Scientist: The target is a PCI domain-containing protein from Candidatus Lokiarchaeota archaeon, possibly just one domain of it: MNIEEFIKQLNKAQDLMSQEKYKEAIVLLEELKEIDKETNLNYNLTHRLYQLSSNCQSLYNQKIILMHINEISKNSTSLTLQKLNQILKDEFKINLEEKILVREIELLILRGLLSCRIEDNKILF

The starting binder is a nanobody: QVQLVESGGGSVQAGGSLRLSCAASGKTNGIQYMGWFRQAPGKEREGVAALEATFLLTYYADSVKGRFTVSLDNAKNTVYLQMNSLKPEDTALYYCAALDDNGGDDDDDSSKLYWGQGTQVTVSA

Predicted complex (target, then binder):
């Protein structure tokens, strides 16, 4: 794969992300990571690839978190970060550091998808 | 430490346009996302539009899609909200938010949301 085609595939992954097709984007980005290991075409392309992959994984995590928070908020006024992280691990095999979980929740708030706040390691609805 | 200053609010007739600005200052090197929220009297704060600064990914509330456009001037650390085809239901206090991945406090590497003071938008019938 040449540089032009590699850029085209990165653009395709970004377009999939804009359509909220995160699982498809992750598959493509993982394929591109394997190609990059063998070809190592360009440091800037490698950097863009890993930034885009990180962003895409974050958006996927946010989708899953939002689904669970919406369900829990029906029956509770709060939820500890540790409890939420345990649910993500047990049910979705998503293993996050607590600071990363906080970041995902803050992004959901910033995106207007979640109406809560975080205080003292608790999410308050 | 990040300070956010909004400007561009005012009064306009329905169907009119306004452009809001939010300038970020201080330790801005960790800002990865900026967004706009609004709150009408007696209602919950809602997200309006947000922008991811690295890949320029944009997010919009359904109620404003096609009418509002968020954009970024990286040289000025300023995010804009172009509001077209304004309706009376768009009347609210609009405020800027930014997510700083460097934690916001000097000794904390967790992310933090920063909020502006807000700018009033009033749309008369």
């Amino acid at each position: 794969m040449n540089i032009e085609e590699f850029i085209k595939q990165l653009n395709k992954a970004q377009d999939l992300m804009s359509q909220e097709k995160y699982k498809e984007a992750i598959v493509l980005l993982e394929e591109l990571k394997e190609i990059d290991k063998e070809t190592n075409l360009n440091y800037n392309l490698t950097h863009r690839l890993y930034q885009l992959s990180s962003n895409c994984q974050s958006l996927y995590n946010q989708k899953i978190i939002l689904m669970h928070i919406n369900e829990i908020s029906k029956n509770s006024t709060s939820l500890t970060l540790q409890k939420l992280n345990q649910i993500l691990k047990d049910e979705f095999k998503i293993n996050l550091e607590e600071k990363i979980l906080v970041r995902e929740i803050e992004l959901l708030i910033l995106r207007g998808l979640l109406s809560c706040r975080i205080e003292d390691n608790k999410i308050l609805f | 430490q990040v300070q956010l200053v909004e400007s561009g609010g005012g009064s306009v007739q329905a169907g009119g346009s306004l452009r809001l600005s939010c300038a970020a200052s201080g330790k801005t090197n960790g800002i990865q996302y900026m967004g706009w929220f609004r709150q009408a009297p007696g209602k919950e704060r809602e997200g309006v539009a947000a922008l991811e600064a690295t890949f320029l990914l944009t997010y919009y509330a359904d109620s404003v899609k096609g009418r509002f456009t968020v954009s970024l001037d990286n040289a000025k650390n300023t995010v804009y909200l172009q509001m077209n085809s304004l309706k009376p239901e768009d009347t609210a206090l609009y405020y800027c938010a930014a997510l700083d991945d460097n934690g916001g406090d000097d000794d904390d590497d967790s992310s933090k949301l920063y909020w502006g003071q807000g700018t009033q938008v009033t749309v008369s019938a």

With each chain numbered sequentially, how does it sit?

Colleague: The structures and binding changes here all come from computation, not measurement. Binder Tyr33 in CDR1, framework Phe37 and CDR2 Ala50 gather around target Leu110. Also in CDR2, Phe55 lies against target Gln14, Gln51, Leu52 and Asn55, and Tyr59 against target Arg111. CDR3 follows the target helix bearing Arg103, Glu106 and Leu107, with binder Asp101 forming a salt bridge to Arg103.

Scientist: Does the binder's p.Ser111Val variant show enhanced predicted affinity over the start?

Colleague: No, diminished. Serine rests against target Arg103 and hydrogen-bonds to Glu106. Valine has no hydroxyl for that bond, a likely cause, though its own placement is uncertain.

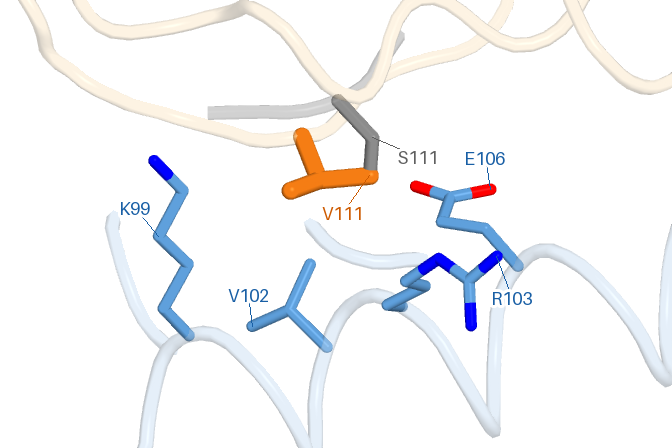
The p.Ser111Val swap, old side chain gray and new orange, with target Lys99, Val102, Arg103 and Glu106 in blue. Each close-up shows one of several predicted models, with close polar atoms joined by dashes; the text goes by what most predictions agree on, which may be fewer bonds.

Scientist: Evaluate p.Ala97Phe against the start.

Colleague: It's predicted to underperform. This CDR3 alanine only grazes target Leu110. Phenylalanine cannot be placed reliably; its rigid ring may be too large here.

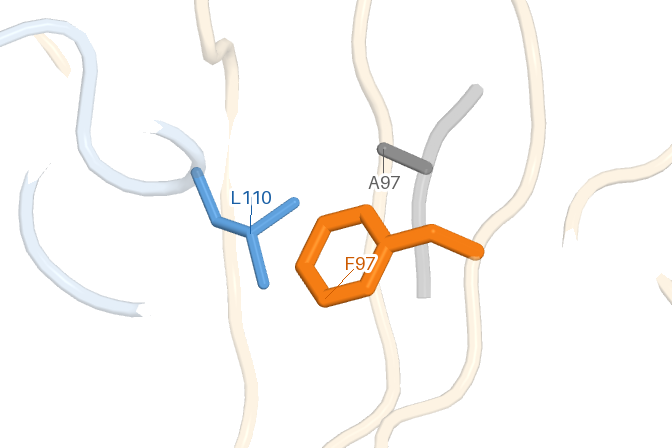
The p.Ala97Phe swap beside target Leu110.

Scientist: What's the verdict on p.Leu99Asp?

Colleague: Unfavourable, with weaker predicted binding. This CDR3 leucine lies against target Glu106 and Leu107. Aspartate's position is unclear, but it presumably gives up hydrophobic contact and brings negative charge near the glutamate.

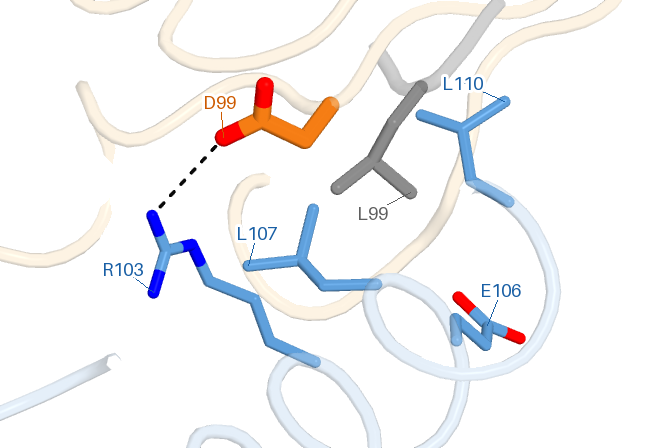
The p.Leu99Asp swap with target Arg103, Glu106, Leu107 and Leu110.

Scientist: Does p.Leu57Phe weaken predicted binding?

Colleague: No, it strengthens it greatly in the model. The CDR2 leucine only brushes target Asn55, whereas phenylalanine meets target Gln14, Met17, Ser18 and Leu52. Its broad ring seems to cover a surface leucine misses. This becomes the working design.

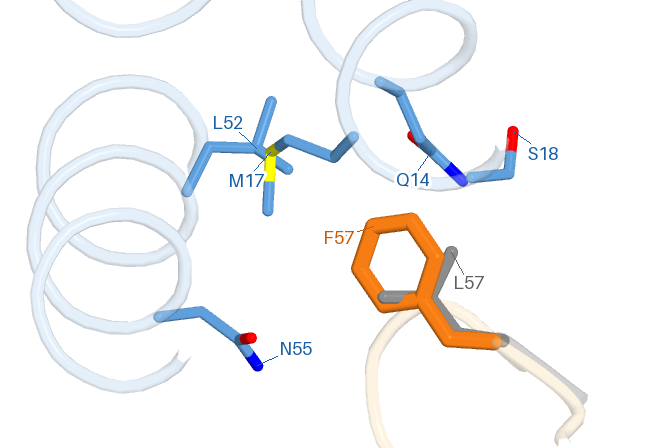
The p.Leu57Phe swap with target Gln14, Met17, Ser18, Leu52 and Asn55.

Scientist: On that working design, does p.Leu99Ser favour predicted binding or disfavour it?

Colleague: Disfavours it heavily. Serine has no dependable placement, but is probably too small and polar to replace leucine against target Glu106 and Leu107. Aspartate's charge may therefore be only part of its problem.

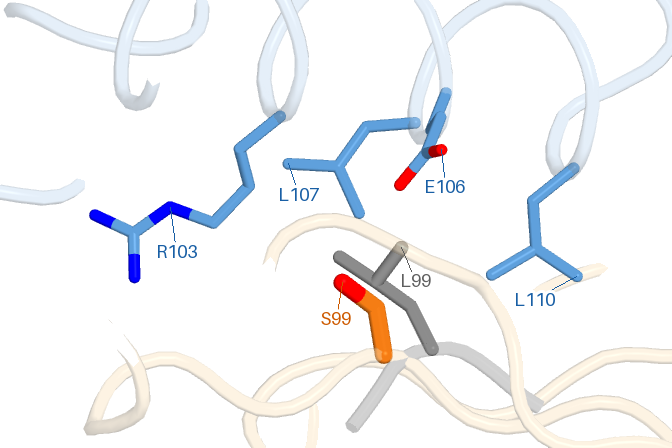
The p.Leu99Ser swap with target Arg103, Glu106, Leu107 and Leu110.

Scientist: Does the p.Ala97Arg variant show enhanced computed affinity over the working design?

Colleague: No, greatly diminished. Where arginine settles is uncertain. A long, charged chain probably fits poorly where alanine just reaches hydrophobic target Leu110.

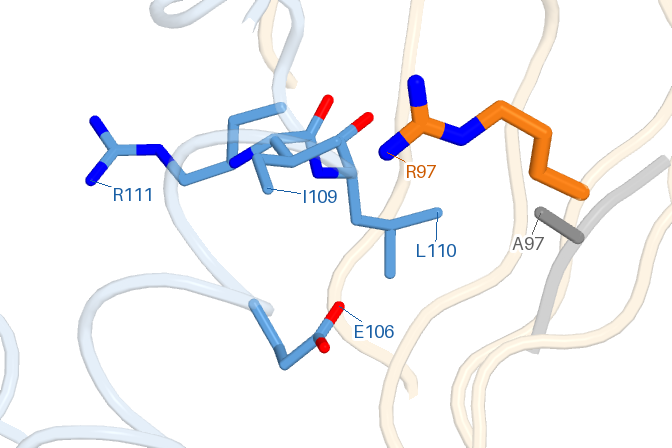
The p.Ala97Arg swap with target Glu106, Ile109, Leu110 and Arg111.

Scientist: Evaluate p.Phe57Ala against the working design.

Colleague: It's expected to underperform badly. Alanine keeps none of the ring's contacts with target Gln14, Met17, Ser18 and Leu52. Binder Phe55 also loses its packing against target Gln14, and binder Leu113 against target Glu106. A new hydrogen bond from binder Tyr33 to target Asn55 apparently cannot compensate.

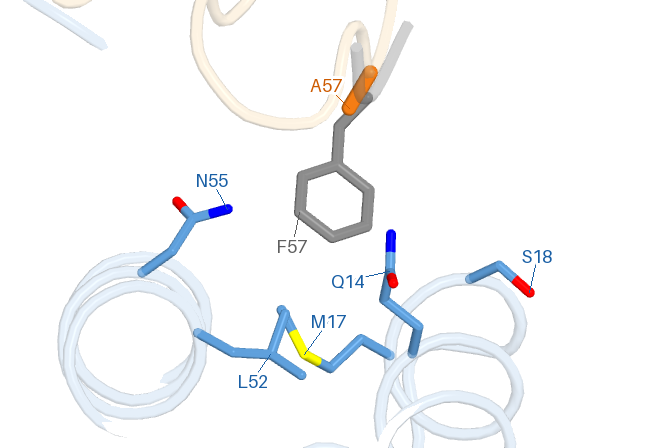
The p.Phe57Ala swap with target Gln14, Met17, Ser18 and Leu52.

Scientist: What's the verdict on p.Asp109Asn?

Colleague: Neutral. Predicted binding is about the same. Both residues at this CDR3 position only skim target Lys99, so the charge seems to matter little in this design. Aspartate stays.

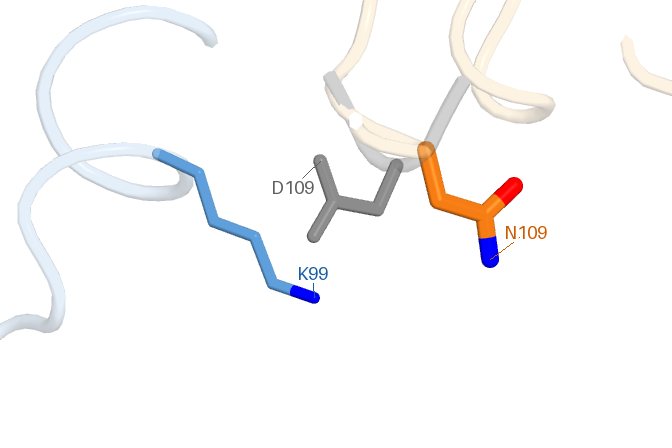
The p.Asp109Asn swap beside target Lys99.

Scientist: Does p.Phe55Leu weaken modelled binding?

Colleague: Yes, it does. Phenylalanine contacts target Gln14, Gln51 and Leu52, and its backbone hydrogen-bonds to Gln14. Leucine reaches only target Leu52 and Asn55. Binder Tyr33 gains a hydrogen bond to that asparagine, but the losses seem to outweigh it.

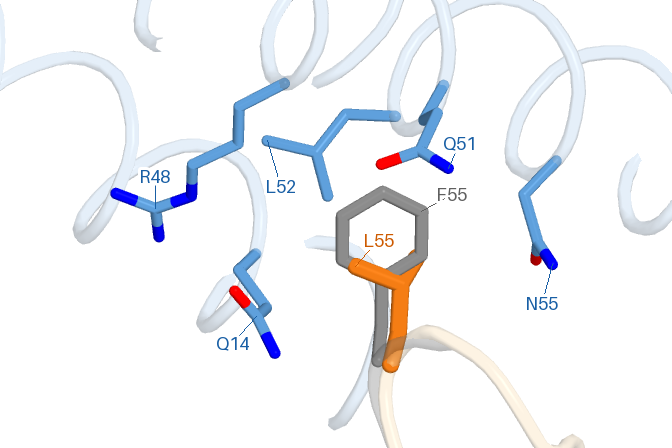
The p.Phe55Leu swap with target Gln14, Gln51, Leu52 and Asn55.

Scientist: Does p.Glu52Ile favour predicted binding or disfavour it?

Colleague: Disfavours it strongly. The CDR2 glutamate hardly meets target Asn55. Isoleucine leans on target Arg111, and binder Phe57 picks up target Leu59, but binder Phe55 stops packing against target Gln14, Gln51 and Leu52. The loop may shift, trading valuable contacts for lesser ones.

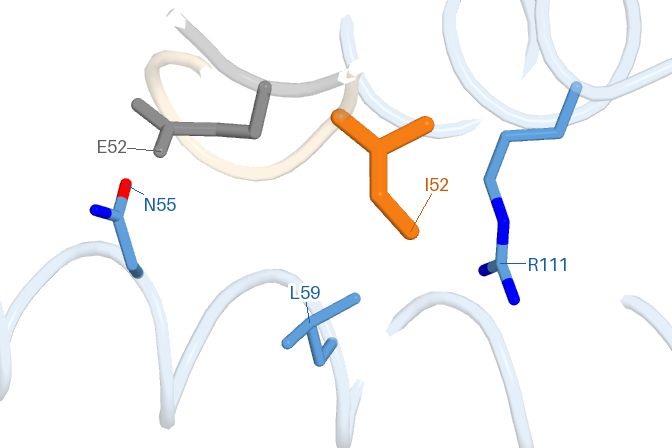
The p.Glu52Ile swap with target Asn55, Leu59 and Arg111.

Scientist: Does the p.Leu113Tyr variant show enhanced predicted affinity?

Colleague: No, sharply diminished. Tyrosine keeps this CDR3 leucine's contacts with target Glu106 and Leu110, and adds a hydrogen bond to Glu106's backbone. However, binder Ser111 loses its own bond to that glutamate, suggesting the larger ring disturbs a useful arrangement.

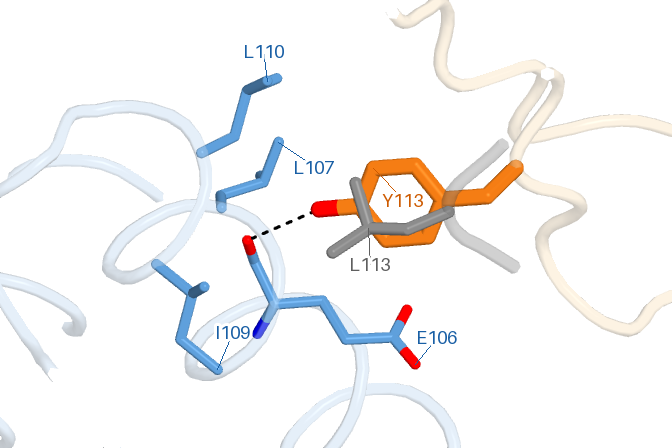
The p.Leu113Tyr swap with target Glu106, Leu107, Ile109 and Leu110.

Scientist: Evaluate p.Phe55Tyr against the working design.

Colleague: It's predicted to fall far short. Phenylalanine's hold on target Gln14, Gln51 and Leu52 gives way to no lasting contact. Tyrosine adds only a hydroxyl, which may lack room or be costly to bury.

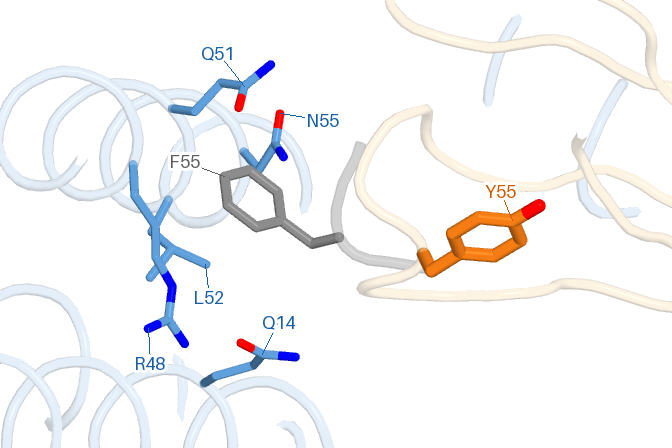
The p.Phe55Tyr swap with target Gln14, Arg48, Gln51, Leu52 and Asn55.

Scientist: What's the verdict on p.Tyr33His?

Colleague: Favourable: predicted binding improves, and histidine joins the working design. Both rings sit against target Leu107 and Leu110, so the contacts don't explain the gain.

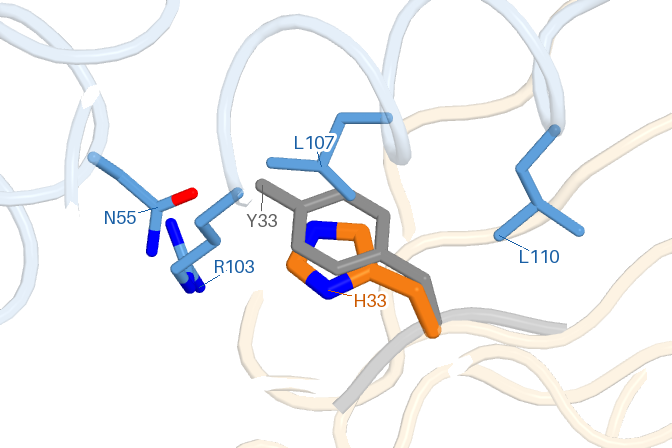
The p.Tyr33His swap with target Asn55, Arg103, Leu107 and Leu110.

Scientist: Does p.Phe57Tyr weaken computed binding?

Colleague: Yes, it does. Phenylalanine now covers target Gln14, Met17 and Ser18, while tyrosine retains only Met17. Binder Phe55 also loses its backbone hydrogen bond to target Gln14. The hydroxyl may displace the ring and its neighbours.

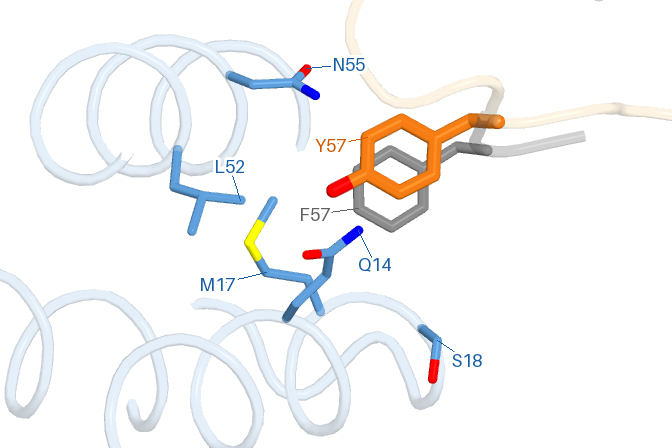
The p.Phe57Tyr swap with target Gln14, Met17 and Ser18.

Scientist: Does p.Ala97Ile favour predicted binding or disfavour it?

Colleague: Favours it, so the working design takes it up. Isoleucine nestles against target Leu110, which alanine scarcely reaches. It plausibly fills a small hydrophobic gap without phenylalanine's bulk or arginine's charge.

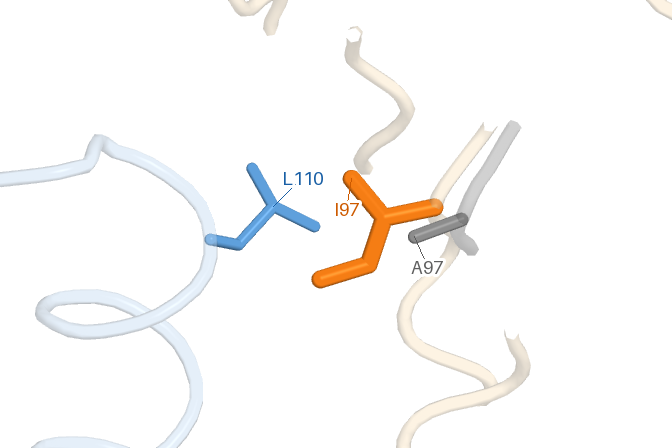
The p.Ala97Ile swap beside target Leu110.

Scientist: Does the p.Glu52Tyr variant show enhanced modelled affinity over the working design?

Colleague: No, diminished. Glutamate only grazes target Asn55, while tyrosine contacts target Leu59 and Arg111, hydrogen-bonding to the latter. Binder Ala53 gains packing and a backbone hydrogen bond with target Asn55, and binder Thr54 meets target Gln51. Yet binder Phe55 loses its hydrogen bond to target Gln14 and its packing against Gln14 and Gln51. As with isoleucine here, dislodging that ring seems too costly.

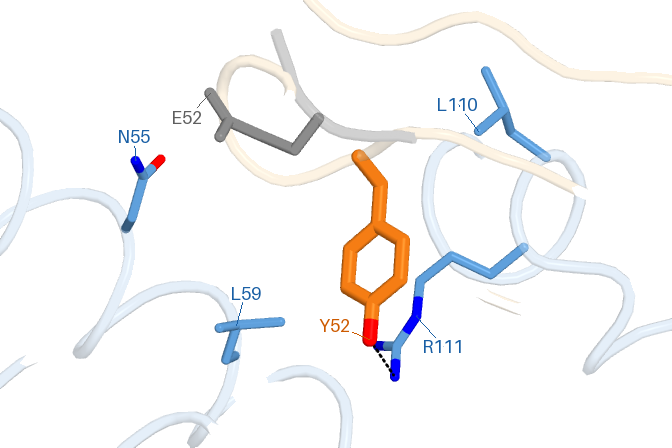
The p.Glu52Tyr swap with target Asn55, Leu59, Leu110 and Arg111.

Scientist: Evaluate p.Phe57Gln against the working design.

Colleague: It's expected to underperform by a wide margin. Glutamine finds no stable contact where the ring covers target Gln14, Met17 and Ser18, and binder Phe55 again loses its backbone bond to target Gln14. A flexible, polar chain seems a poor substitute for a flat, nonpolar face.

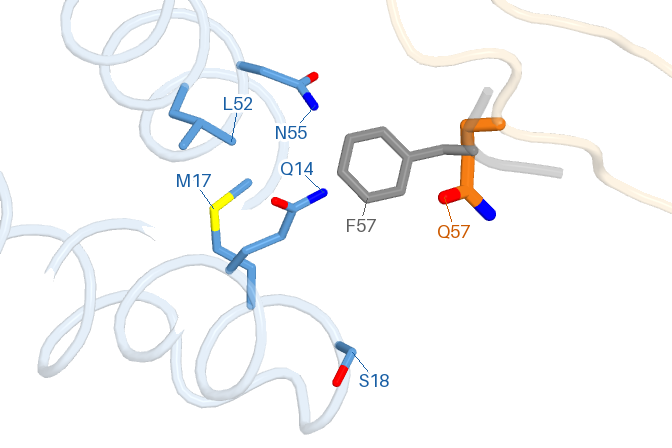
The p.Phe57Gln swap with target Gln14, Met17 and Ser18.

Scientist: Which design comes out best overall?

Colleague: The one carrying p.Leu57Phe, p.Tyr33His and p.Ala97Ile, which has a confidently modelled interface and is predicted to bind far better than the start: QVQLVESGGGSVQAGGSLRLSCAASGKTNGIQHMGWFRQAPGKEREGVAALEATFLFTYYADSVKGRFTVSLDNAKNTVYLQMNSLKPEDTALYYCIALDDNGGDDDDDSSKLYWGQGTQVTVSA

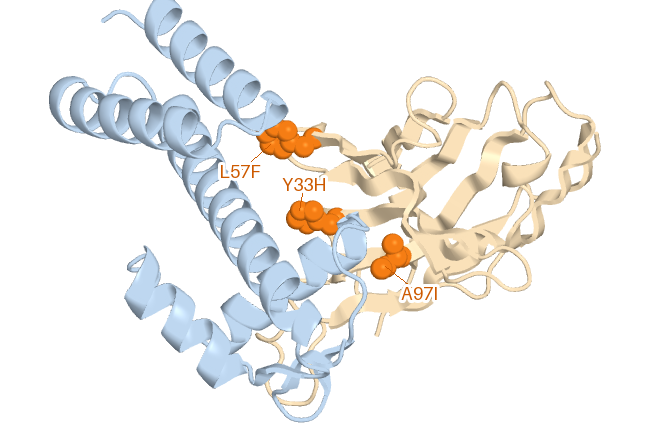
The final complex, target pale blue and binder pale orange, with side chains that differ from the start as orange spheres.

Scientist: So what does this target want from a binder?

Colleague: The predictions favour phenylalanine at binder positions 55 and 57, together covering target Gln14, Met17, Ser18, Gln51 and Leu52, with a backbone hydrogen bond to Gln14. Around target Leu107 and Leu110, they favour a binder with histidine over tyrosine at 33, isoleucine at 97, and leucines at 99 and 113. Binder Ser111 appears worth keeping for its hydrogen bond to target Glu106. The final model also has salt bridges from binder Asp101 to target Arg103, which no variant probes, and from binder Asp109 to target Lys99, although asparagine does about as well in an earlier design.

The predictions disfavour tyrosine or smaller side chains in place of either CDR2 phenylalanine, small polar residues at binder position 99, phenylalanine or arginine at 97, and tyrosine at 113. They also favour leaving binder Glu52 alone, since both replacements gain contacts at the expense of binder Phe55.